Side-chain swaps in a minibinder against Carnobacterium ElaA

The target was protein ElaA from Carnobacterium: MTGATFVWTYKTFDELTKDELYLFLKERSAIFVFEQQSPYHDIDGRDPDSIHISYIEDEELLAYSRIFVTDNGNIRIGRVLVTEKSRGKGLARTLFRNALTYCQEHYPEKAIELNSEEYIKDFYASFGFKEIADPYLDSGVIHVTMLLE

The starting design was a minibinder of 94 residues: GLSAKEYRVMLQVAENALFQLRKAFNEAGERDEEKREEARPLYEEFVRVARELVRLLRAGDPGDDARIRRLYRRMIELMSEIVRILIEFFGGRR

In silico complex, binder last:
């Protein structure tokens, strides 16, 4: 039996309800700030011009990401998360594949970029992403910028 | 030789890695014992490597720089292999 009757949702900021926005920001804060013990400005001004990708089951967020067009014209995938209760079920790969597919279908002429922790970069390389700049330190973790053309 | 900045960066990375990978390893044990057992030998080596790296970085002896570089490289390799097995137990990527 698959749970495939629940669909992945793709919404602009204006299409989000207040409850959805709150849920996304709550779970992002729980994971990126509290769980990772790394203060940073998660709310960075880009949510209003993002496509928000979510998988919600019984009013609980299971997986989420956001996508926006950068000032340089690339598509940025970021805020990729899988909530604690939903881990171990393959959602991390499914979420990223869905985000990537969305970008390729809706922005076929744009390169896709992301920032990866150094030790996760092989996961993204398996989708064809390549490093394009020197590593940098952010919140105690070395990151690399990666691009898919 | 390794600069003072490089020492600070490597130390921050190693300490954060010890924290983050411990969480993912424990989470796997609660939800997918088979995945945890698959990752266990890599995780145990990672802990030994990362702890030795932290010790050398805190000691600050330039005579250890070559060993520090080798341990750091090995730590990153082990982390990558552990992530390949346990990616589903990391909460997110910014």
């Amino acid at each position: 039996m698959t749970g495939a009757t629940f669909v992945w949702t793709y919404k602009t900021f204006d299409e989000l309800t207040k409850d959805e926005l709150y849920l996304f920001l709550k779970e992002r804060s729980a994971i990126f700030v509290f769980e990772q013990q790394s203060p940073y400005h998660d709310i960075d001004g880009r949510d209003p011009d993002s496509i928000h990708i979510s998988y919600i089951e019984d009013e609980e967020l299971l997986a989420y990401s956001r996508i926006f067009v950068t000032d340089n014209g690339n598509i940025r995938i970021g805020r990729v998360l899988v909530t604690e209760k939903s881990r171990g079920k393959g959602l991390a790969r499914t979420l990223f594949r869905n985000a990537l597919t969305y970008c390729q279908e809706h922005y076929p002429e744009k390169a896709i970029e992301l920032n990866s922790e150094e030790y996760i970069k092989d996961f993204y390389a398996s989708f064809g992403f390549k490093e394009i700049a020197d590593p940098y330190l952010d919140s105690g973790v070395i990151h690399v910028t990666m691009l898919l053309e | 030789g390794l600069s003072a900045k490089e020492y600070r960066v490597m130390l921050q990375v190693a300490e954060n890695a010890l924290f983050q990978l411990r969480k993912a390893f424990n989470e796997a044990g609660e939800r997918d014992e088979e995945k945890r057992e698959e990752a266990r030998p890599l995780y145990e080596e990672f802990v030994r490597v990362a702890r030795e790296l932290v010790r050398l970085l805190r000691a600050g002896d330039p005579g250890d720089d070559a060993r520090i570089r080798r341990l750091y490289r090995r730590m990153i390799e082990l982390m990558s292999e552990i992530v390949r097995i346990l990616i589903e137990f990391f909460g997110g990527r910014r």

The site on ElaA included a nonpolar patch (Tyr119, Ile120 and Phe123), a strand surface around Ile142, a charged stretch from Glu84 to Arg87, and the aromatic pair Phe32 and Tyr40. The binder met it with its first and third helices and a C-terminal loop, which ran along the backbone of target Arg79, Val80 and Val82.

All structures and changes in binding were computed, not measured. Each variant was compared with the parent sequence, the best design up to that point, and its swaps were kept only if it surpassed that design.

E27H, in the first helix, left predicted affinity about the same. Binder Glu27 had sat near the like charge of target Glu84, whereas histidine hydrogen-bonded to that residue and lay against both it and target Arg87. The better-looking pairing brought no clear benefit.

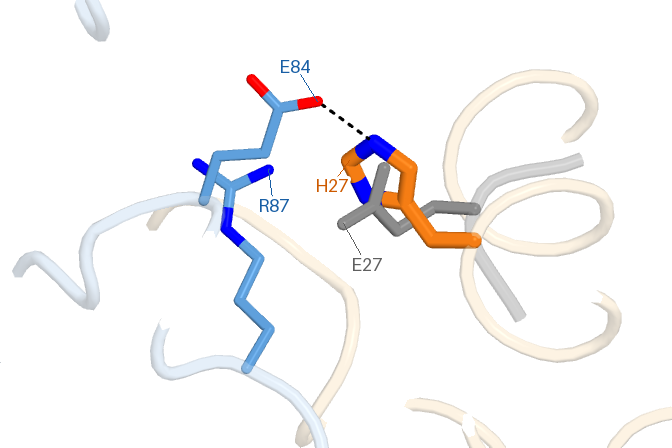
E27H beside target Glu84 and Arg87, with the old side chain in gray, the new one in orange and target residues in blue. In every panel, a dashed line is a polar contact in that particular model; only those that persist from model to model count as bonds in the text.

With E27L and E88D together, predicted binding was far stronger, and this variant became the parent sequence. Binder Leu27 rested against target Arg87, and binder Lys23 gained a salt bridge to target Glu84. In the binder's loop, the shorter Asp88 kept hydrogen bonds to target Gly88 and Gly90 but no longer reached the backbone beyond them. Leucine may have suited the aliphatic stem of the arginine, although neither swap was tested alone.

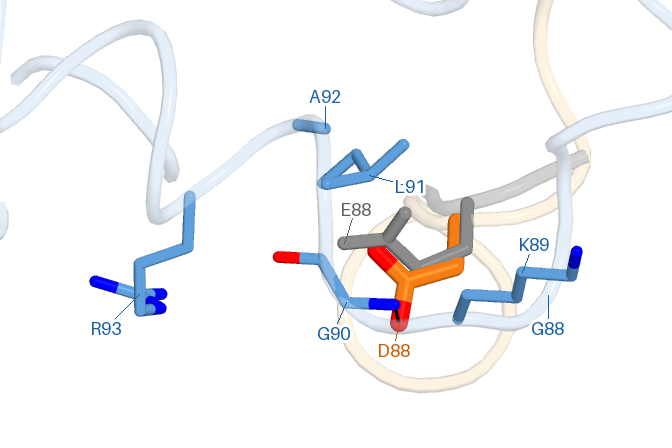
E88D beside the target segment from Gly88 to Arg93.

I87V made no appreciable difference to the calculation. Both side chains touched target Phe123, so the extra carbon of isoleucine appeared dispensable. The binder retained Ile87.

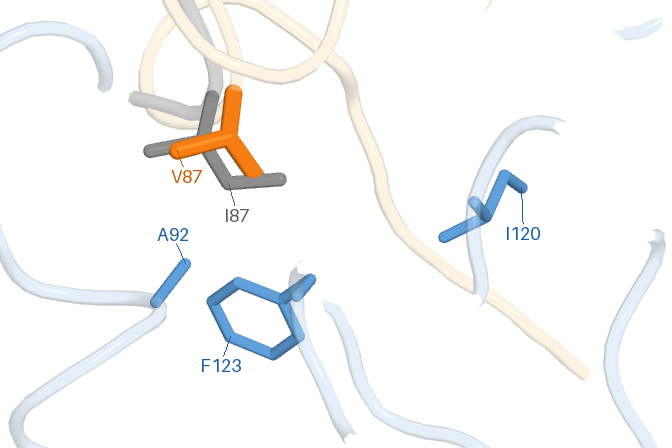
I87V with target Ala92, Ile120 and Phe123.

R93L increased predicted affinity and was carried forward. Binder Arg93 had leaned on target Tyr124. Leucine preserved the backbone hydrogen bond to target Val80 and settled among the side chains of Val80, Ile120 and Phe123. These largely nonpolar surroundings probably accommodated a compact, neutral residue more easily than a long, charged one.

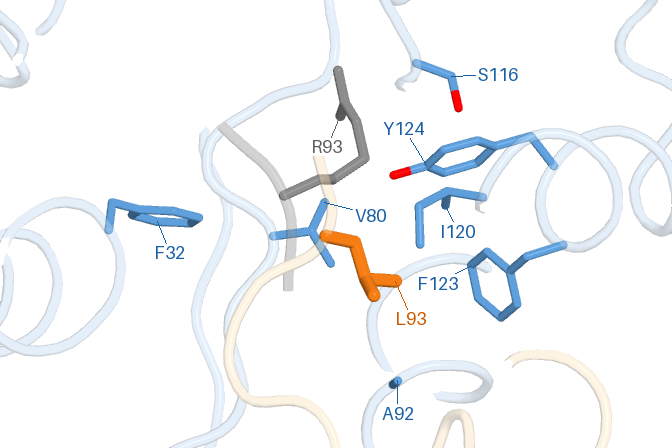
R93L among target residues including Val80, Ile120, Phe123 and Tyr124.

The calculation strongly disfavored L27Y. Tyrosine kept the contact with target Arg87, added a hydrogen bond to it and reached target Glu84. However, binder Lys23 lost its salt bridge to Glu84, and binder Asn16 and Gln20 lost hydrogen bonds to the target backbone. The bulky ring may have made its own contacts at the expense of others along the helix.

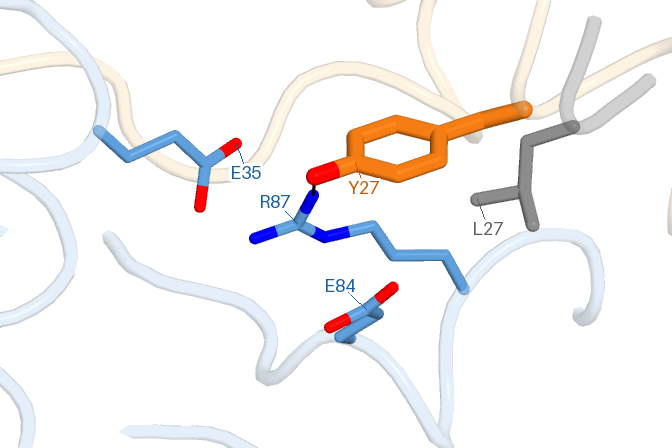
L27Y with target Glu35, Glu84 and Arg87.

A variant combining V9E, L21F and L93T was superior by the score, and all three swaps entered the parent sequence. Binder Glu9 reached target Leu137, and binder Phe21 met target Tyr119, from positions that had made little or no contact. Binder Thr93 traded leucine's nonpolar contacts for packing and hydrogen bonds with target Glu117 and Tyr124, and its backbone also paired with target Arg79. Any of these changes could have contributed.

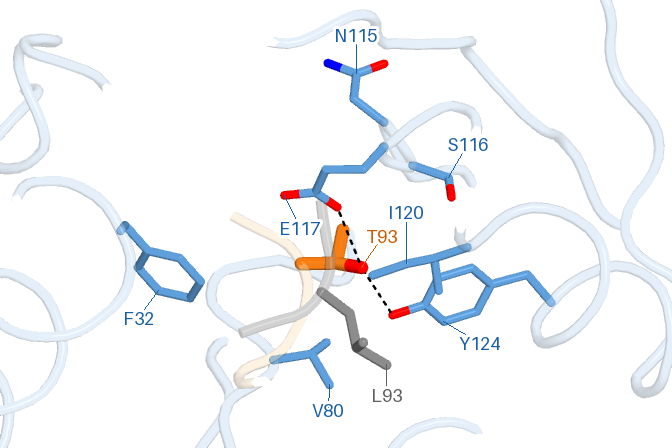
L93T among target residues including Val80, Glu117 and Tyr124.

Predicted binding was weaker with I76H and T93Y. Binder His76 lay against target Glu118, which isoleucine had only grazed. Binder Tyr93 spread across target Val80, Glu117, Ile120 and Tyr124, but lacked threonine's side-chain hydrogen bonds and its backbone link to target Arg79. Those losses were a plausible cause, though the histidine could also have played a part.

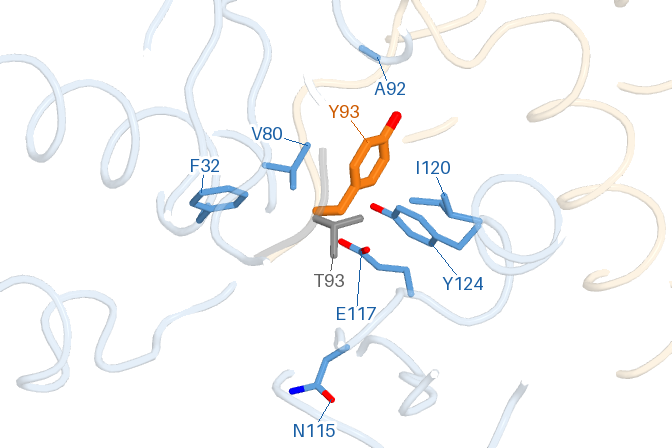
T93Y with target residues including Val80, Glu117, Ile120 and Tyr124.

The variant carrying V83E and T93M was expected to be a much weaker binder. Glutamate at binder position 83 touched target Tyr119 and Ile120, as valine had, but placed a charge on a nonpolar surface, where shedding water is costly. Binder Met93 extended to target Leu114, Asn115 and Ser116 while giving up the hydrogen bonds to Glu117 and Tyr124. Either swap, or both, might have been responsible.

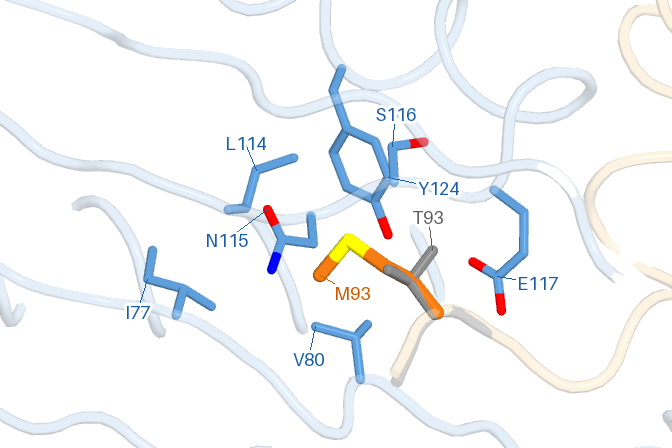
T93M with target Val80, Tyr124 and the segment from Leu114 to Glu117.

F90V with R94I decreased predicted affinity sharply. Binder position 90 made only glancing contact before and after. Binder Arg94, by contrast, had lain against target Phe32 and Tyr40, hydrogen-bonded to Ser38 and His143, and formed a salt bridge with Asp138. Isoleucine kept the aromatic contacts but could not replace the polar bonds of the guanidinium group, making R94I the likelier, though unproven, cause.

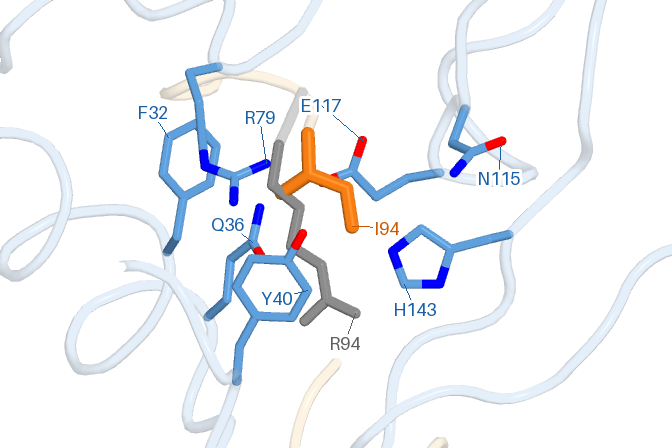
R94I among target residues including Phe32, Tyr40, Arg79 and His143.

V13L was inferior by the score. Binder Val13 had touched both Leu137 and Ile142 of the target, whereas leucine touched only Ile142. Binder Asn16, Thr93 and Arg94 also lost hydrogen bonds, which suggested that the longer side chain altered how the binder was seated.

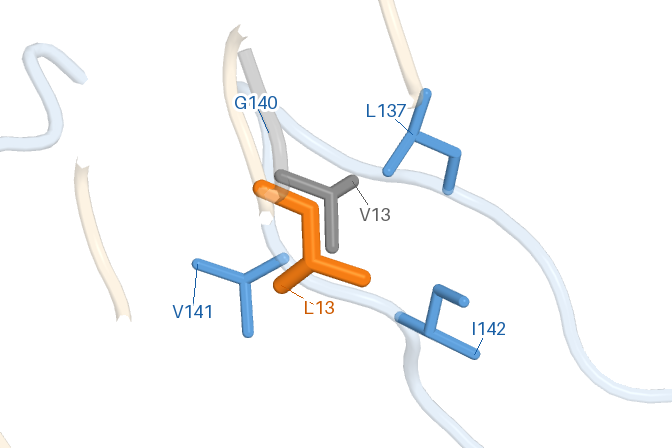
V13L with target Leu137, Gly140, Val141 and Ile142.

T93D gave weaker predicted binding. Aspartate still hydrogen-bonded to target Tyr124 and bonded to the backbone of target Glu117, but it brought a negative charge close to that glutamate, and the backbone link to target Arg79 disappeared. Repulsion probably made it a poorer fit than threonine's neutral hydroxyl.

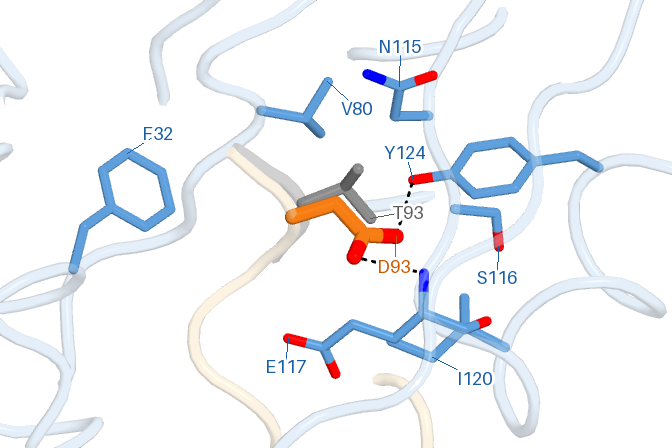
T93D with target residues including Val80, Glu117 and Tyr124.

The calculation favored I76R, in the third helix, and the swap joined the parent sequence. Binder Ile76 had scarcely reached target Glu118 and Ile142. Arginine formed a salt bridge with the former and rested on the latter, so its length and charge both appeared to suit this spot.

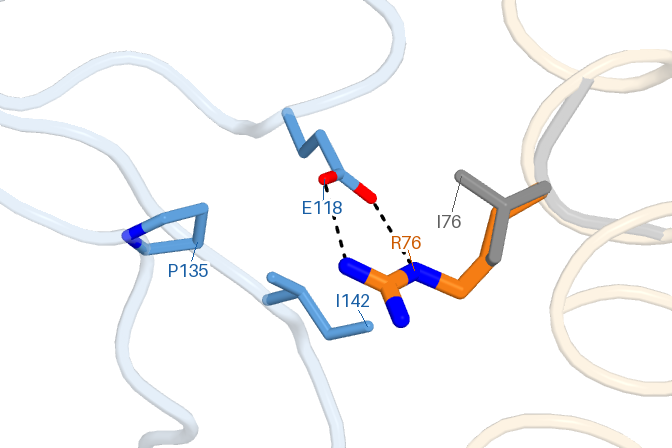
I76R with target Glu118, Pro135 and Ile142.

Together, N16H, F21Y and R94Y made predicted binding far weaker. Binder His16 exchanged asparagine's hydrogen bonds to the backbone of target Gln37 and Gly140 for a bond to Gln36, and binder Tyr21 largely lost contact with target Tyr119. Binder Tyr94 stayed against target Phe32 and Tyr40 and hydrogen-bonded to Asp138, but the salt bridge and the bond to target Ser38 were gone. The cost could not be assigned to any one swap.

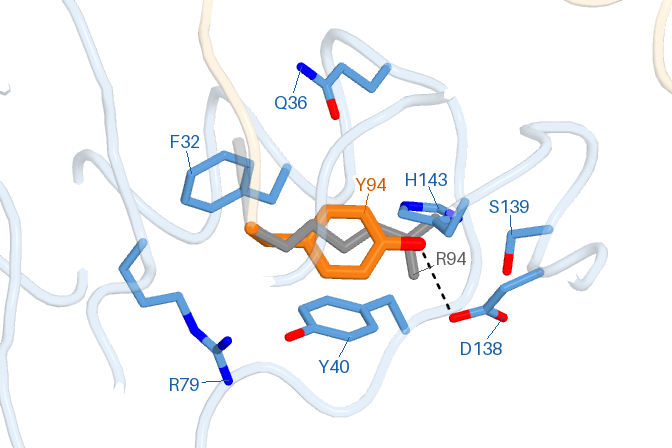
R94Y among target residues including Phe32, Tyr40, Arg79 and Asp138.

K23H was roughly level with the parent sequence by the score. Histidine remained against target Glu35 and replaced lysine's salt bridge to target Glu84 with a hydrogen bond, apparently an adequate substitute. Lysine stayed in the binder.

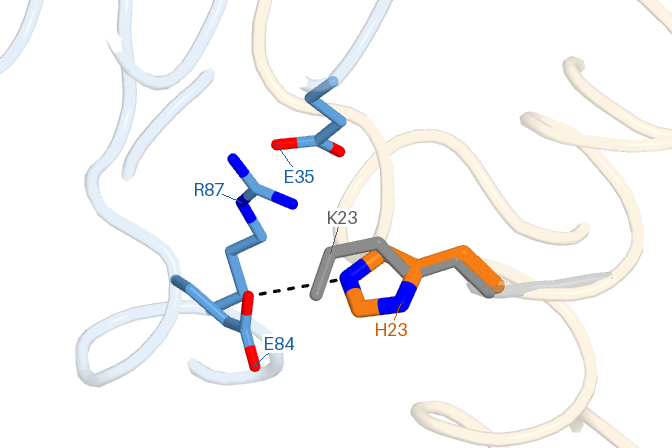
K23H with target Glu35, Glu84 and Arg87.

The pairing of V13H and F89D was heavily disfavored by the calculation. Binder His13 still touched target Leu137 and Ile142 but no longer Gly140, and binder Asp89 lost the contact that phenylalanine had made with target Gly88. Binder Leu27 also parted from target Arg87. A poor fit for larger residues at position 13 would agree with V13L, but the new charge at 89 may have mattered too.

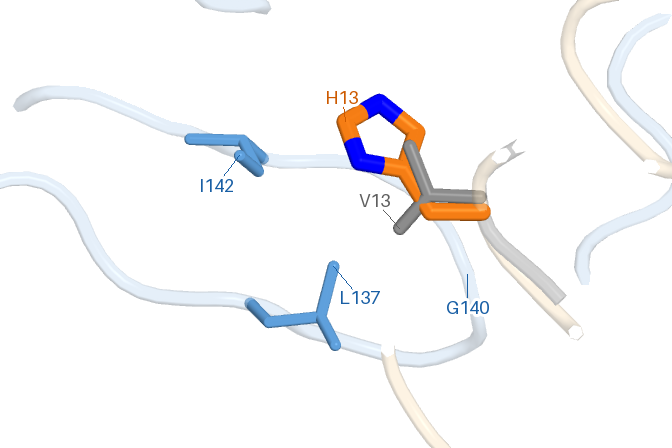
V13H with target Leu137, Gly140 and Ile142.

Predicted affinity hardly moved with R31L. Binder Arg31 had hydrogen-bonded to the backbone of target Glu84, Lys85 and Arg87, while leucine merely brushed Arg87. The contacts did not explain why this loss was tolerated.

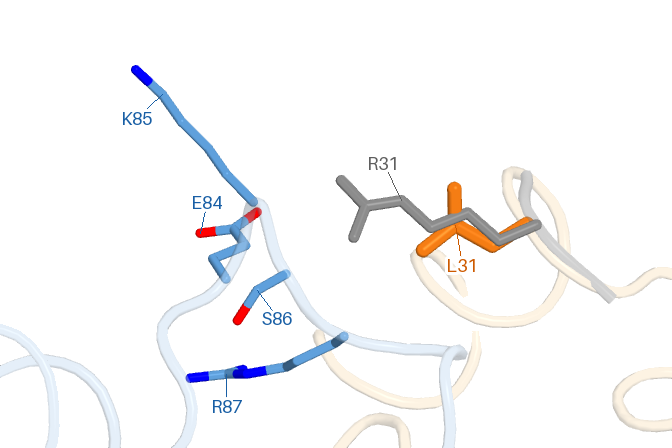
R31L beside the target segment from Glu84 to Arg87.

The R84K variant was expected to bind about as well as the parent sequence. Lysine formed a salt bridge with target Asp122, which binder Arg84 had hardly reached. Such ion pairs often yield little, since water competes for both charges, and that may have applied here.

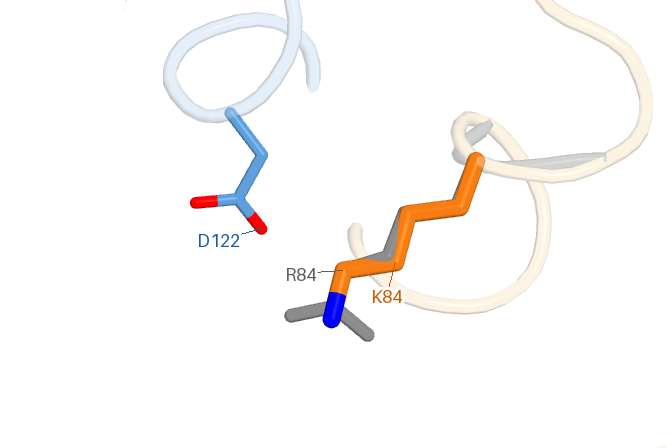
R84K with target Asp122.

F89H left predicted binding essentially unchanged. Binder Phe89 had rested on target Gly88, and histidine only skimmed that residue and target Arg87. Loss of this packing therefore seemed insufficient to explain the earlier result for V13H with F89D.

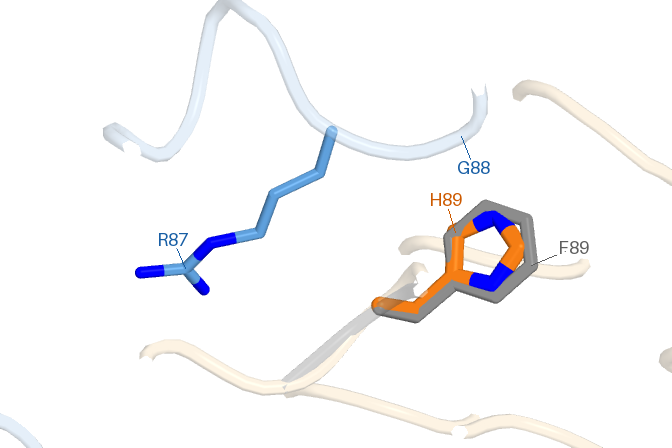
F89H with target Arg87 and Gly88.

The best design overall was the parent sequence established by I76R: GLSAKEYREMLQVAENALFQFRKAFNLAGERDEEKREEARPLYEEFVRVARELVRLLRAGDPGDDARIRRLYRRMRELMSEIVRILIDFFGGTR

It differed from the start by V9E, L21F, E27L, I76R, E88D and R93T. It was expected to be a far stronger binder than the starting design, and its interface was predicted with confidence.

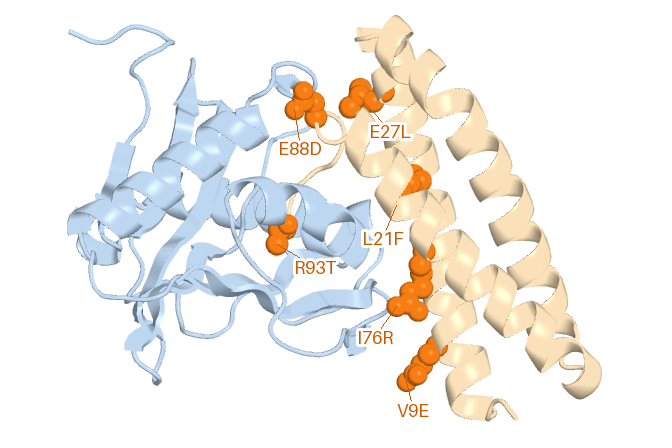
The final complex, with the target in pale blue, the binder in pale orange and the side chains that differ from the start as orange spheres.

Taken together, the predictions favored a binder whose C-terminal loop paired with the ElaA backbone and ended in Thr93 and Arg94. Binder position 93 did best with a compact, neutral side chain: leucine surpassed arginine, and threonine, which bonded to target Glu117 and Tyr124, surpassed aspartate. Arginine at 94 combined packing on target Phe32 and Tyr40 with a salt bridge to Asp138, and both variants that replaced it, alongside other swaps, fared far worse.

On the binder's helices, the predictions favored a small valine at 13 against target Leu137 and Ile142, leucine over tyrosine at 27 beside target Arg87, and arginine at 76 opposite target Glu118. Nonpolar binder residues at 21, 79, 83 and 87 covered the patch around target Tyr119, although Phe21, like binder Glu9 and Asp88, was adopted only as part of a group. Binder positions 23, 31, 84, 87 and 89 each tolerated the single swap tried. The features to avoid were extra bulk at 13, tyrosine at 27 and an acid at 93, and, less certainly because the swaps came in combination, large residues at 93 and acids at 83 or 89.